Target: Lrp/AsnC family transcriptional regulator from Burkholderiaceae, sequence MQASQTQIDAFNSLSTKEISDTQKRIVETFGGDLRLTFTREEIAARVSLKVATVCGRVNELVKAGVLAGRGDTKRPGHRNKEQLIGLPVEVAA

Starting nanobody (VHH), numbered sequentially along the chain: QVQLVESGGGLVQAGGSLRLSCAASGFTSEILVMAWYRQAPGKEREWVAAIYPSSDETKYADSVKGRFTISRDNAKNTVYLQMNSLKPEDTAVYYCYVLSRRQYWGQGTQVTVSA

All complex structures were computed, and every effect on binding was inferred from those models rather than measured.

The first mutant, S55->I + L99->S, was annotated as strongly reducing predicted affinity. In the starting binder, S55 in CDR2 only grazed target E28, while L99 in CDR3 rested against target P88. The mutant had no reliable docked model. Trading leucine for a small polar serine probably cost a hydrophobic contact, although the bulkier I55 may also have contributed.

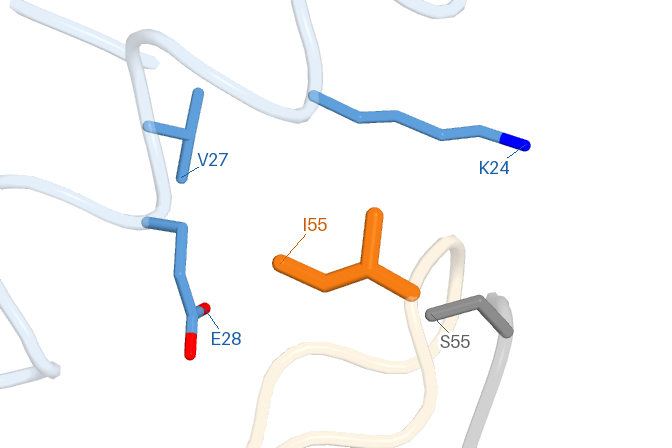
S55->I beside target K24, V27 and E28, with the old side chain gray, the new one orange and target residues blue. Each close-up shows one of several predicted models, with close polar atoms joined by dashes; the text goes by what most predictions agree on, which may be fewer bonds.

With E30->K + A50->T in place, the binder was predicted to bind far worse, and it could not be placed with confidence. E30 in CDR1 had formed a salt bridge with target K24 and a hydrogen bond to the backbone of target I19. Lysine would face K24 with a like charge. A50 in CDR2 had lightly touched target G31 and G32, so threonine may have added crowding as well.

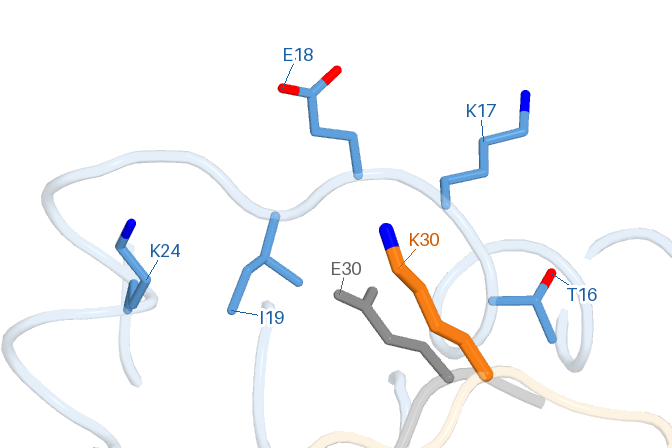
E30->K with target T16, K17, E18, I19 and K24.

Set against the running best, still the starting design, A50->V alone was inferior in predicted binding and gave no dependable pose. The alanine methyl sat just within reach of target G31 and G32. Valine and threonine both branch close to the backbone, which suggested that this spot had little room for more than a methyl group.

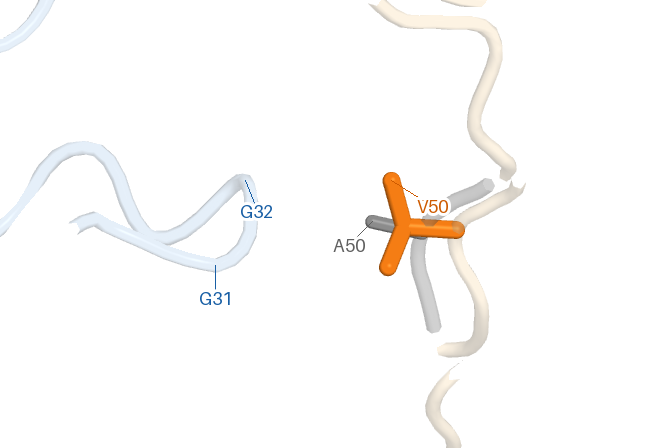
A50->V next to target G31 and G32.

Y52->K + Q103->A left a much weaker binder in the prediction, with its placement uncertain. Y52 in CDR2 had lain against target E28 and G31 and hydrogen-bonded to both backbones. Q103 in CDR3 had done the same with target P88. Two sets of contacts were altered at once, so the loss could not be assigned to either edit.

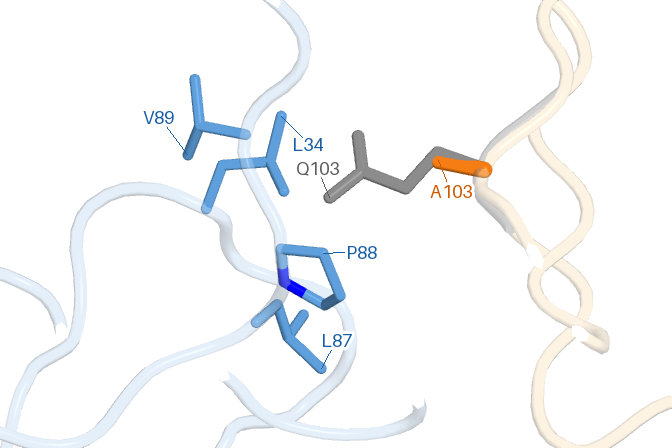
Q103->A laid onto the earlier design's pose, with target L34, L87, P88 and V89.

Given L32->Y, the binder was expected to bind far worse. L32 in CDR1 had nestled against target I19 and V66, an aliphatic patch well suited to leucine. No trustworthy pose emerged with tyrosine, whose long, rigid ring and polar tip may not have fitted there.

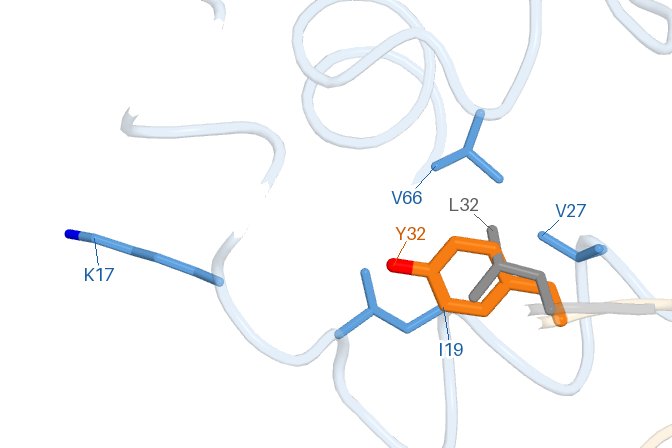
L32->Y among target K17, I19, V27 and V66.

The annotation for Y97->G was a reduction in predicted affinity. Y97 in CDR3 had leaned on target L34, as did the binder's framework residues Y37 and W105. Glycine removed one ring from this aromatic cluster and may have loosened the base of the loop. The docking became uncertain.

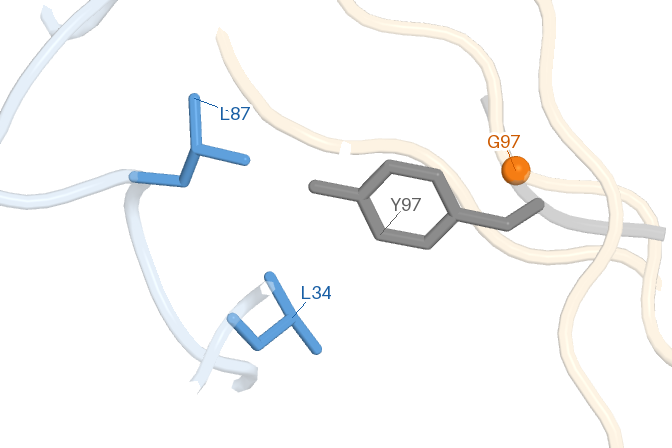
Y97->G near target L34 and L87.

With Y52->E + Q103->V, modelled binding was far worse and no convincing complex formed. Glutamate replaced the ring lying on target E28 and G31, and would bring a negative charge close to E28. Valine had no side-chain group able to hydrogen-bond to the backbone of target P88. Either edit could have been responsible.

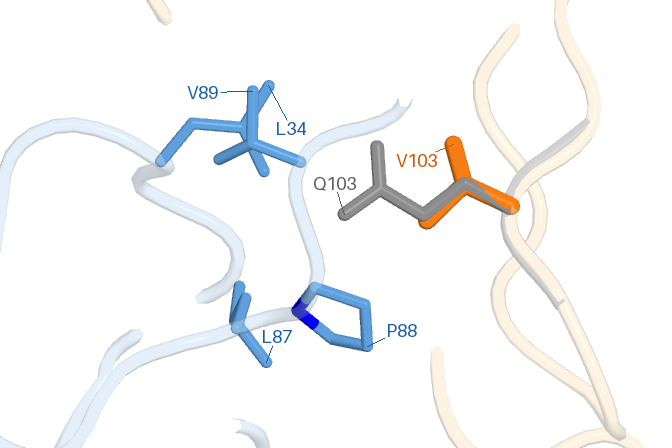
Q103->V laid onto the earlier design's pose, with target L34, L87, P88 and V89.

Q103->M on its own compared as inferior to the running best in predicted binding, again without a settled pose. Methionine is about as long as glutamine and could in principle still cover target P88, but it lacks the amide. This pointed to the hydrogen bond with the P88 backbone as the useful feature of the binder's Q103.

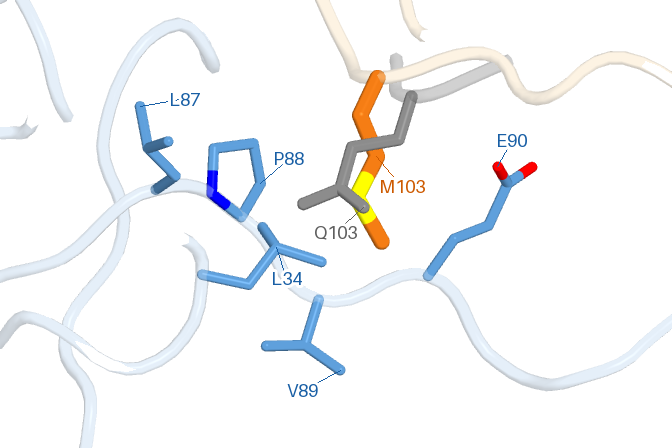
Q103->M with target L34, L87, P88, V89 and E90.

T28->N + Y52->K made a stronger binder in the model and became the running best. Binder position 28 in CDR1 had no lasting target contact with either side chain. K52 still lay against target E28, where a positive charge was plausibly welcome, but it lost the tyrosine's backbone hydrogen bonds and its contact with target G31.

CDR1 also rearranged. Binder E30 and L32 now rested on target K24, and binder V33 on target G31. E30 gave up its hydrogen bond to target I19, and L32 left target I19 and V66. Neither edit was tested alone, but lysine at 52 was evidently acceptable, which cast suspicion on Q103->A in the earlier pair.

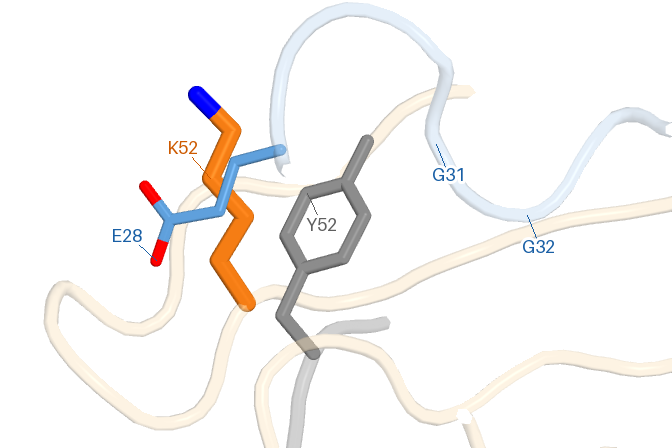
Y52->K with target E28, G31 and G32.

When the new running best was given Y97->H, it was predicted to bind far worse. The binder's Y97 by now lay against target G32. Histidine kept that contact, but the overall pose shifted. The contact alone did not explain the loss; the smaller, more polar ring may have seated the binder less well.

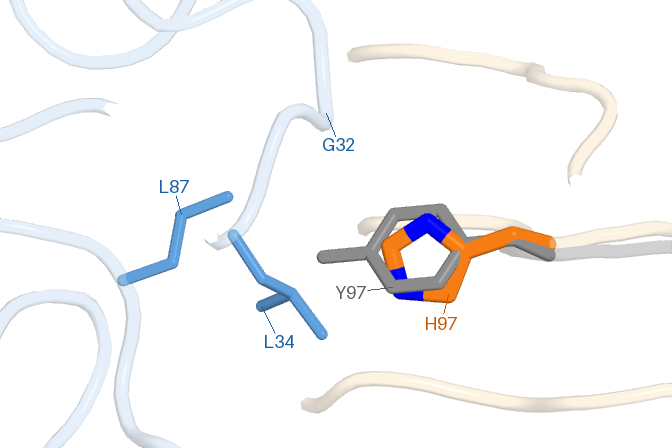
Y97->H with target G32, L34 and L87.

S100->P was annotated as sharply lowering predicted affinity, with no credible pose. S100 in CDR3 had made no consistent contact with the target, so the effect was probably indirect. Proline restricts the backbone and removes its amide hydrogen, which could have distorted the loop carrying binder L99 and Q103.

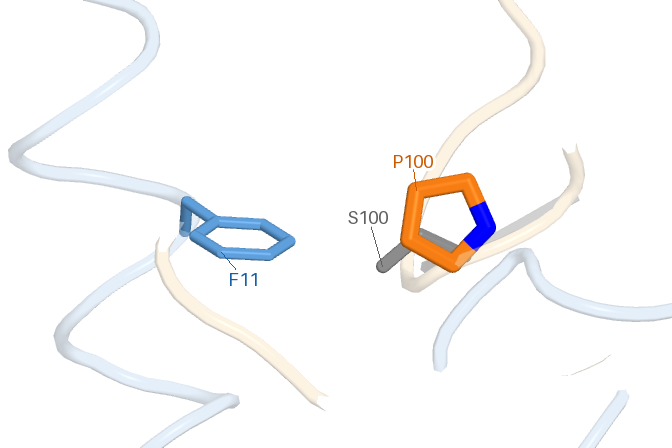
S100->P laid onto the earlier design's pose, with target F11.

With E30->D in place, the binder was predicted to bind better, and the edit was carried forward. Like glutamate, aspartate sat against target K24 and formed a salt bridge with it. It also came near the like charge of target E18. The shorter side chain may have held the salt bridge with less flexibility, but the contacts offered no clear reason for the gain.

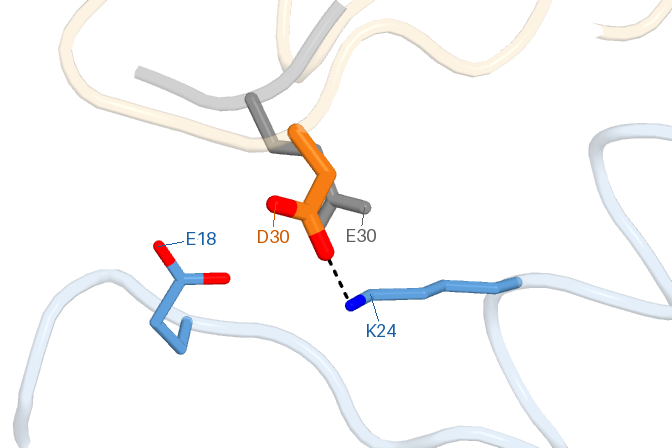
E30->D with target E18 and K24.

Measured against the running best only in the model, V33->Q was far inferior in predicted binding. V33 in CDR1 had sat on target G31, where the absence of a side chain lets a compact hydrophobic group approach the backbone. Glutamine was probably too long and polar for that fit, and the mutant could not be docked reliably.

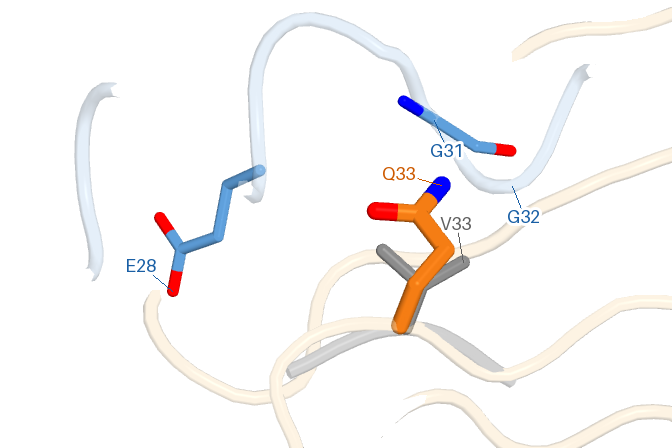
V33->Q laid onto the earlier design's pose, with target E28, G31 and G32.

K52->I + K59->R yielded a stronger predicted binder, and both CDR2 edits were kept. I52 lay against target E28 as lysine had, so a positive charge was not required there. K59 had been close to the like charge of target R46, whereas R59 hydrogen-bonded to the backbones of target E28 and T29. Arginine offers several donors for the exposed carbonyls near the end of a helix. That was a plausible source of the gain, though the two edits were not separated.

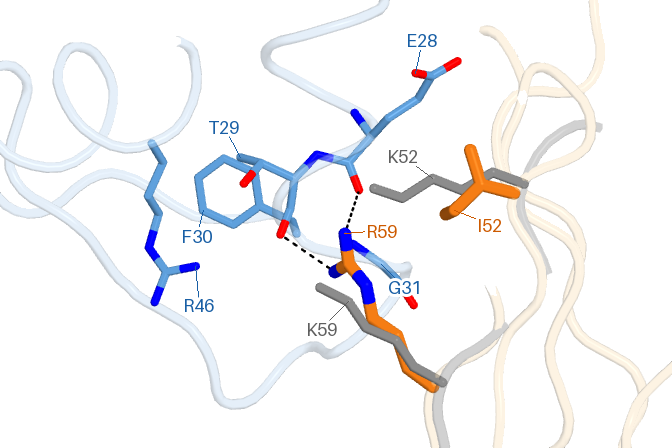
K52->I + K59->R with target E28, T29, F30, G31 and R46.

Given D30->I + Q103->P, the binder was expected to bind much worse. I30 only brushed target I19 and K24, and the salt bridge was gone. P103 touched target P88 but lost the hydrogen bond to its backbone. Elsewhere, binder L32 left target K24, and binder V33 and W47 lost their contact and hydrogen bond, respectively, with target G31. New contacts from binder R59 to target G31, and from binder Y97 to target L34 and P88, did not compensate.

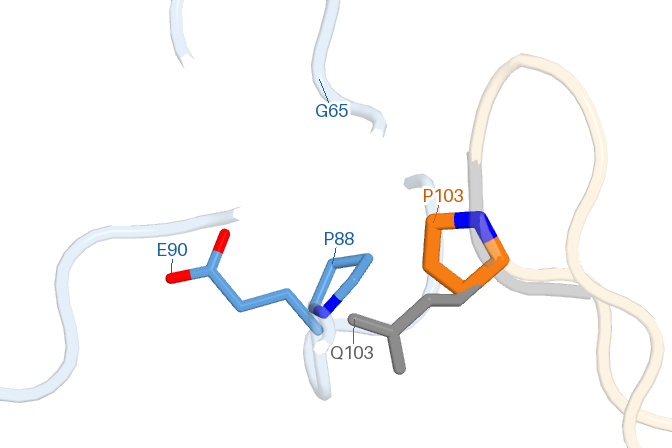
Q103->P with the old binder laid onto the new pose, showing target G65, P88 and E90.

Y97->G, now made on the running best, was annotated as greatly reducing predicted affinity. The ring it removed had been lying on target G32, and once more no reliable pose remained. Glycine at this position had thus been unfavorable both when the tyrosine contacted target L34 and when it contacted G32.

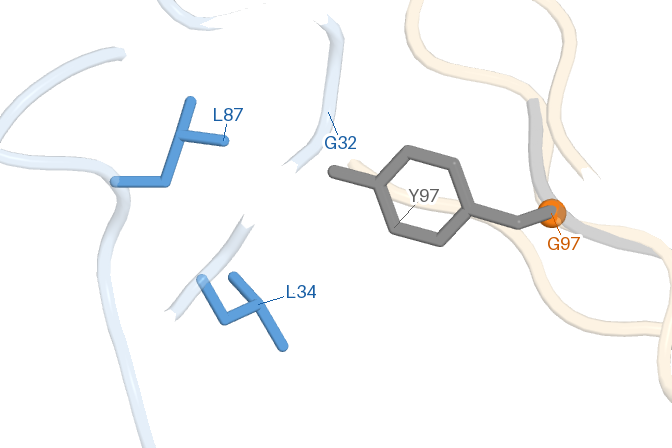
Y97->G laid onto the earlier design's pose, with target G32, L34 and L87.

With Y97->V, modelled binding was worse. Valine made no sustained contact with the target, apparently being too short to reach G32. Binder D30 also moved away from the like charge of target E18, but this did not rescue the mutant. Together with glycine and histidine, valine suggested that position 97 needed the full size of the tyrosine ring.

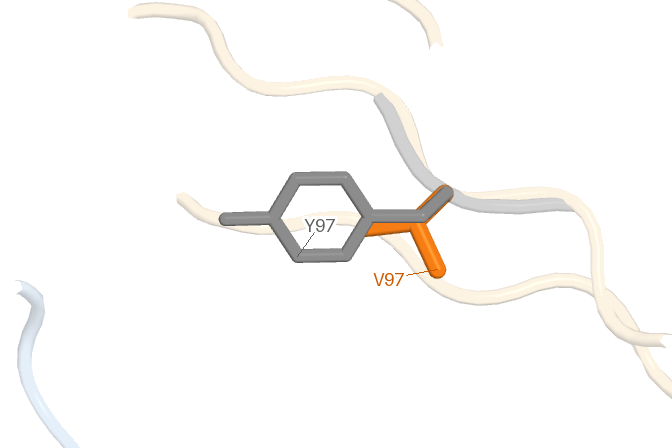
Y97->V with the old binder laid onto the new pose and no target residue near enough to draw.

The S29->T + S54->T variant was essentially indistinguishable from the running best in predicted binding and was not kept. S29 in CDR1 had barely reached target E18, while T29 lay against target T16 and E18. T54 in CDR2 preserved the serine's hydrogen bond to target E28, as might be expected with the hydroxyl retained. Binder D30 gained contact with target E18, and binder R101 with target I19, but the extra contacts brought no clear benefit.

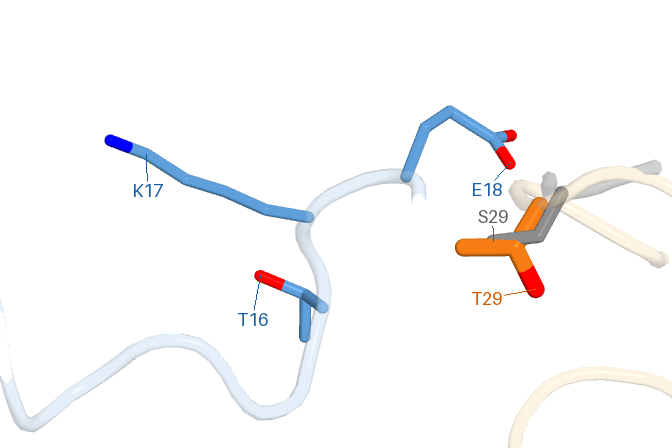
S29->T with target T16, K17 and E18.

The best design overall differed from the start by T28->N + E30->D + Y52->I + K59->R. It had a confidently modelled interface and was predicted to bind far better than the starting nanobody.

Final sequence: QVQLVESGGGLVQAGGSLRLSCAASGFNSDILVMAWYRQAPGKEREWVAAIIPSSDETRYADSVKGRFTISRDNAKNTVYLQMNSLKPEDTAVYYCYVLSRRQYWGQGTQVTVSA

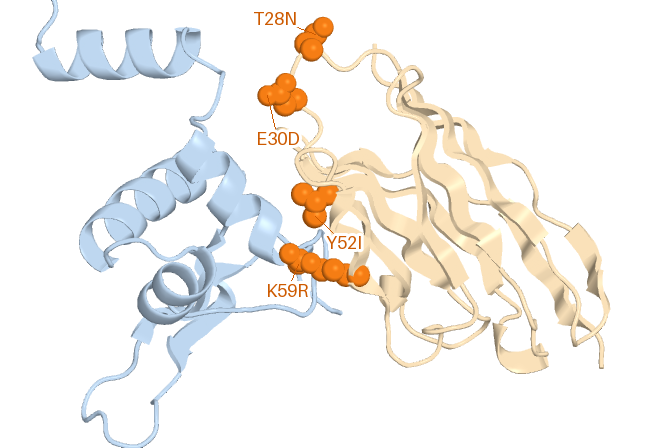
The final complex, with the target pale blue, the binder pale orange and the side chains that differ from the start as orange spheres.

The predictions favored a binder that gripped the target's K24–F30 helical stretch and the loop after it. At target K24, they favored an acid at binder position 30, aspartate over glutamate, with leucine at 32 resting on target K24 and V27. Around target E28 and T29, the preferred design had isoleucine at 52, a small hydroxyl side chain at 54 and arginine at 59 bonding to the backbone.

The target's G31–L34 loop suited compact residues at binder positions 33 and 50 and a tyrosine at 97. Framework Y37, W47 and W105 also held this loop through packing or backbone hydrogen bonds, although they were never varied. In CDR3, the favored design kept L99 against target V27 and L87, R101 bonded to the backbone of target K17, and Q103 bonded to that of target P88.

The models argued against tyrosine at binder position 32, glutamine at 33, branching at 50, a smaller side chain at 97, proline at 100 and loss of the amide at 103. Removing the acid at 30 or the leucine at 99 also looked unfavorable, though those edits were only seen in pairs.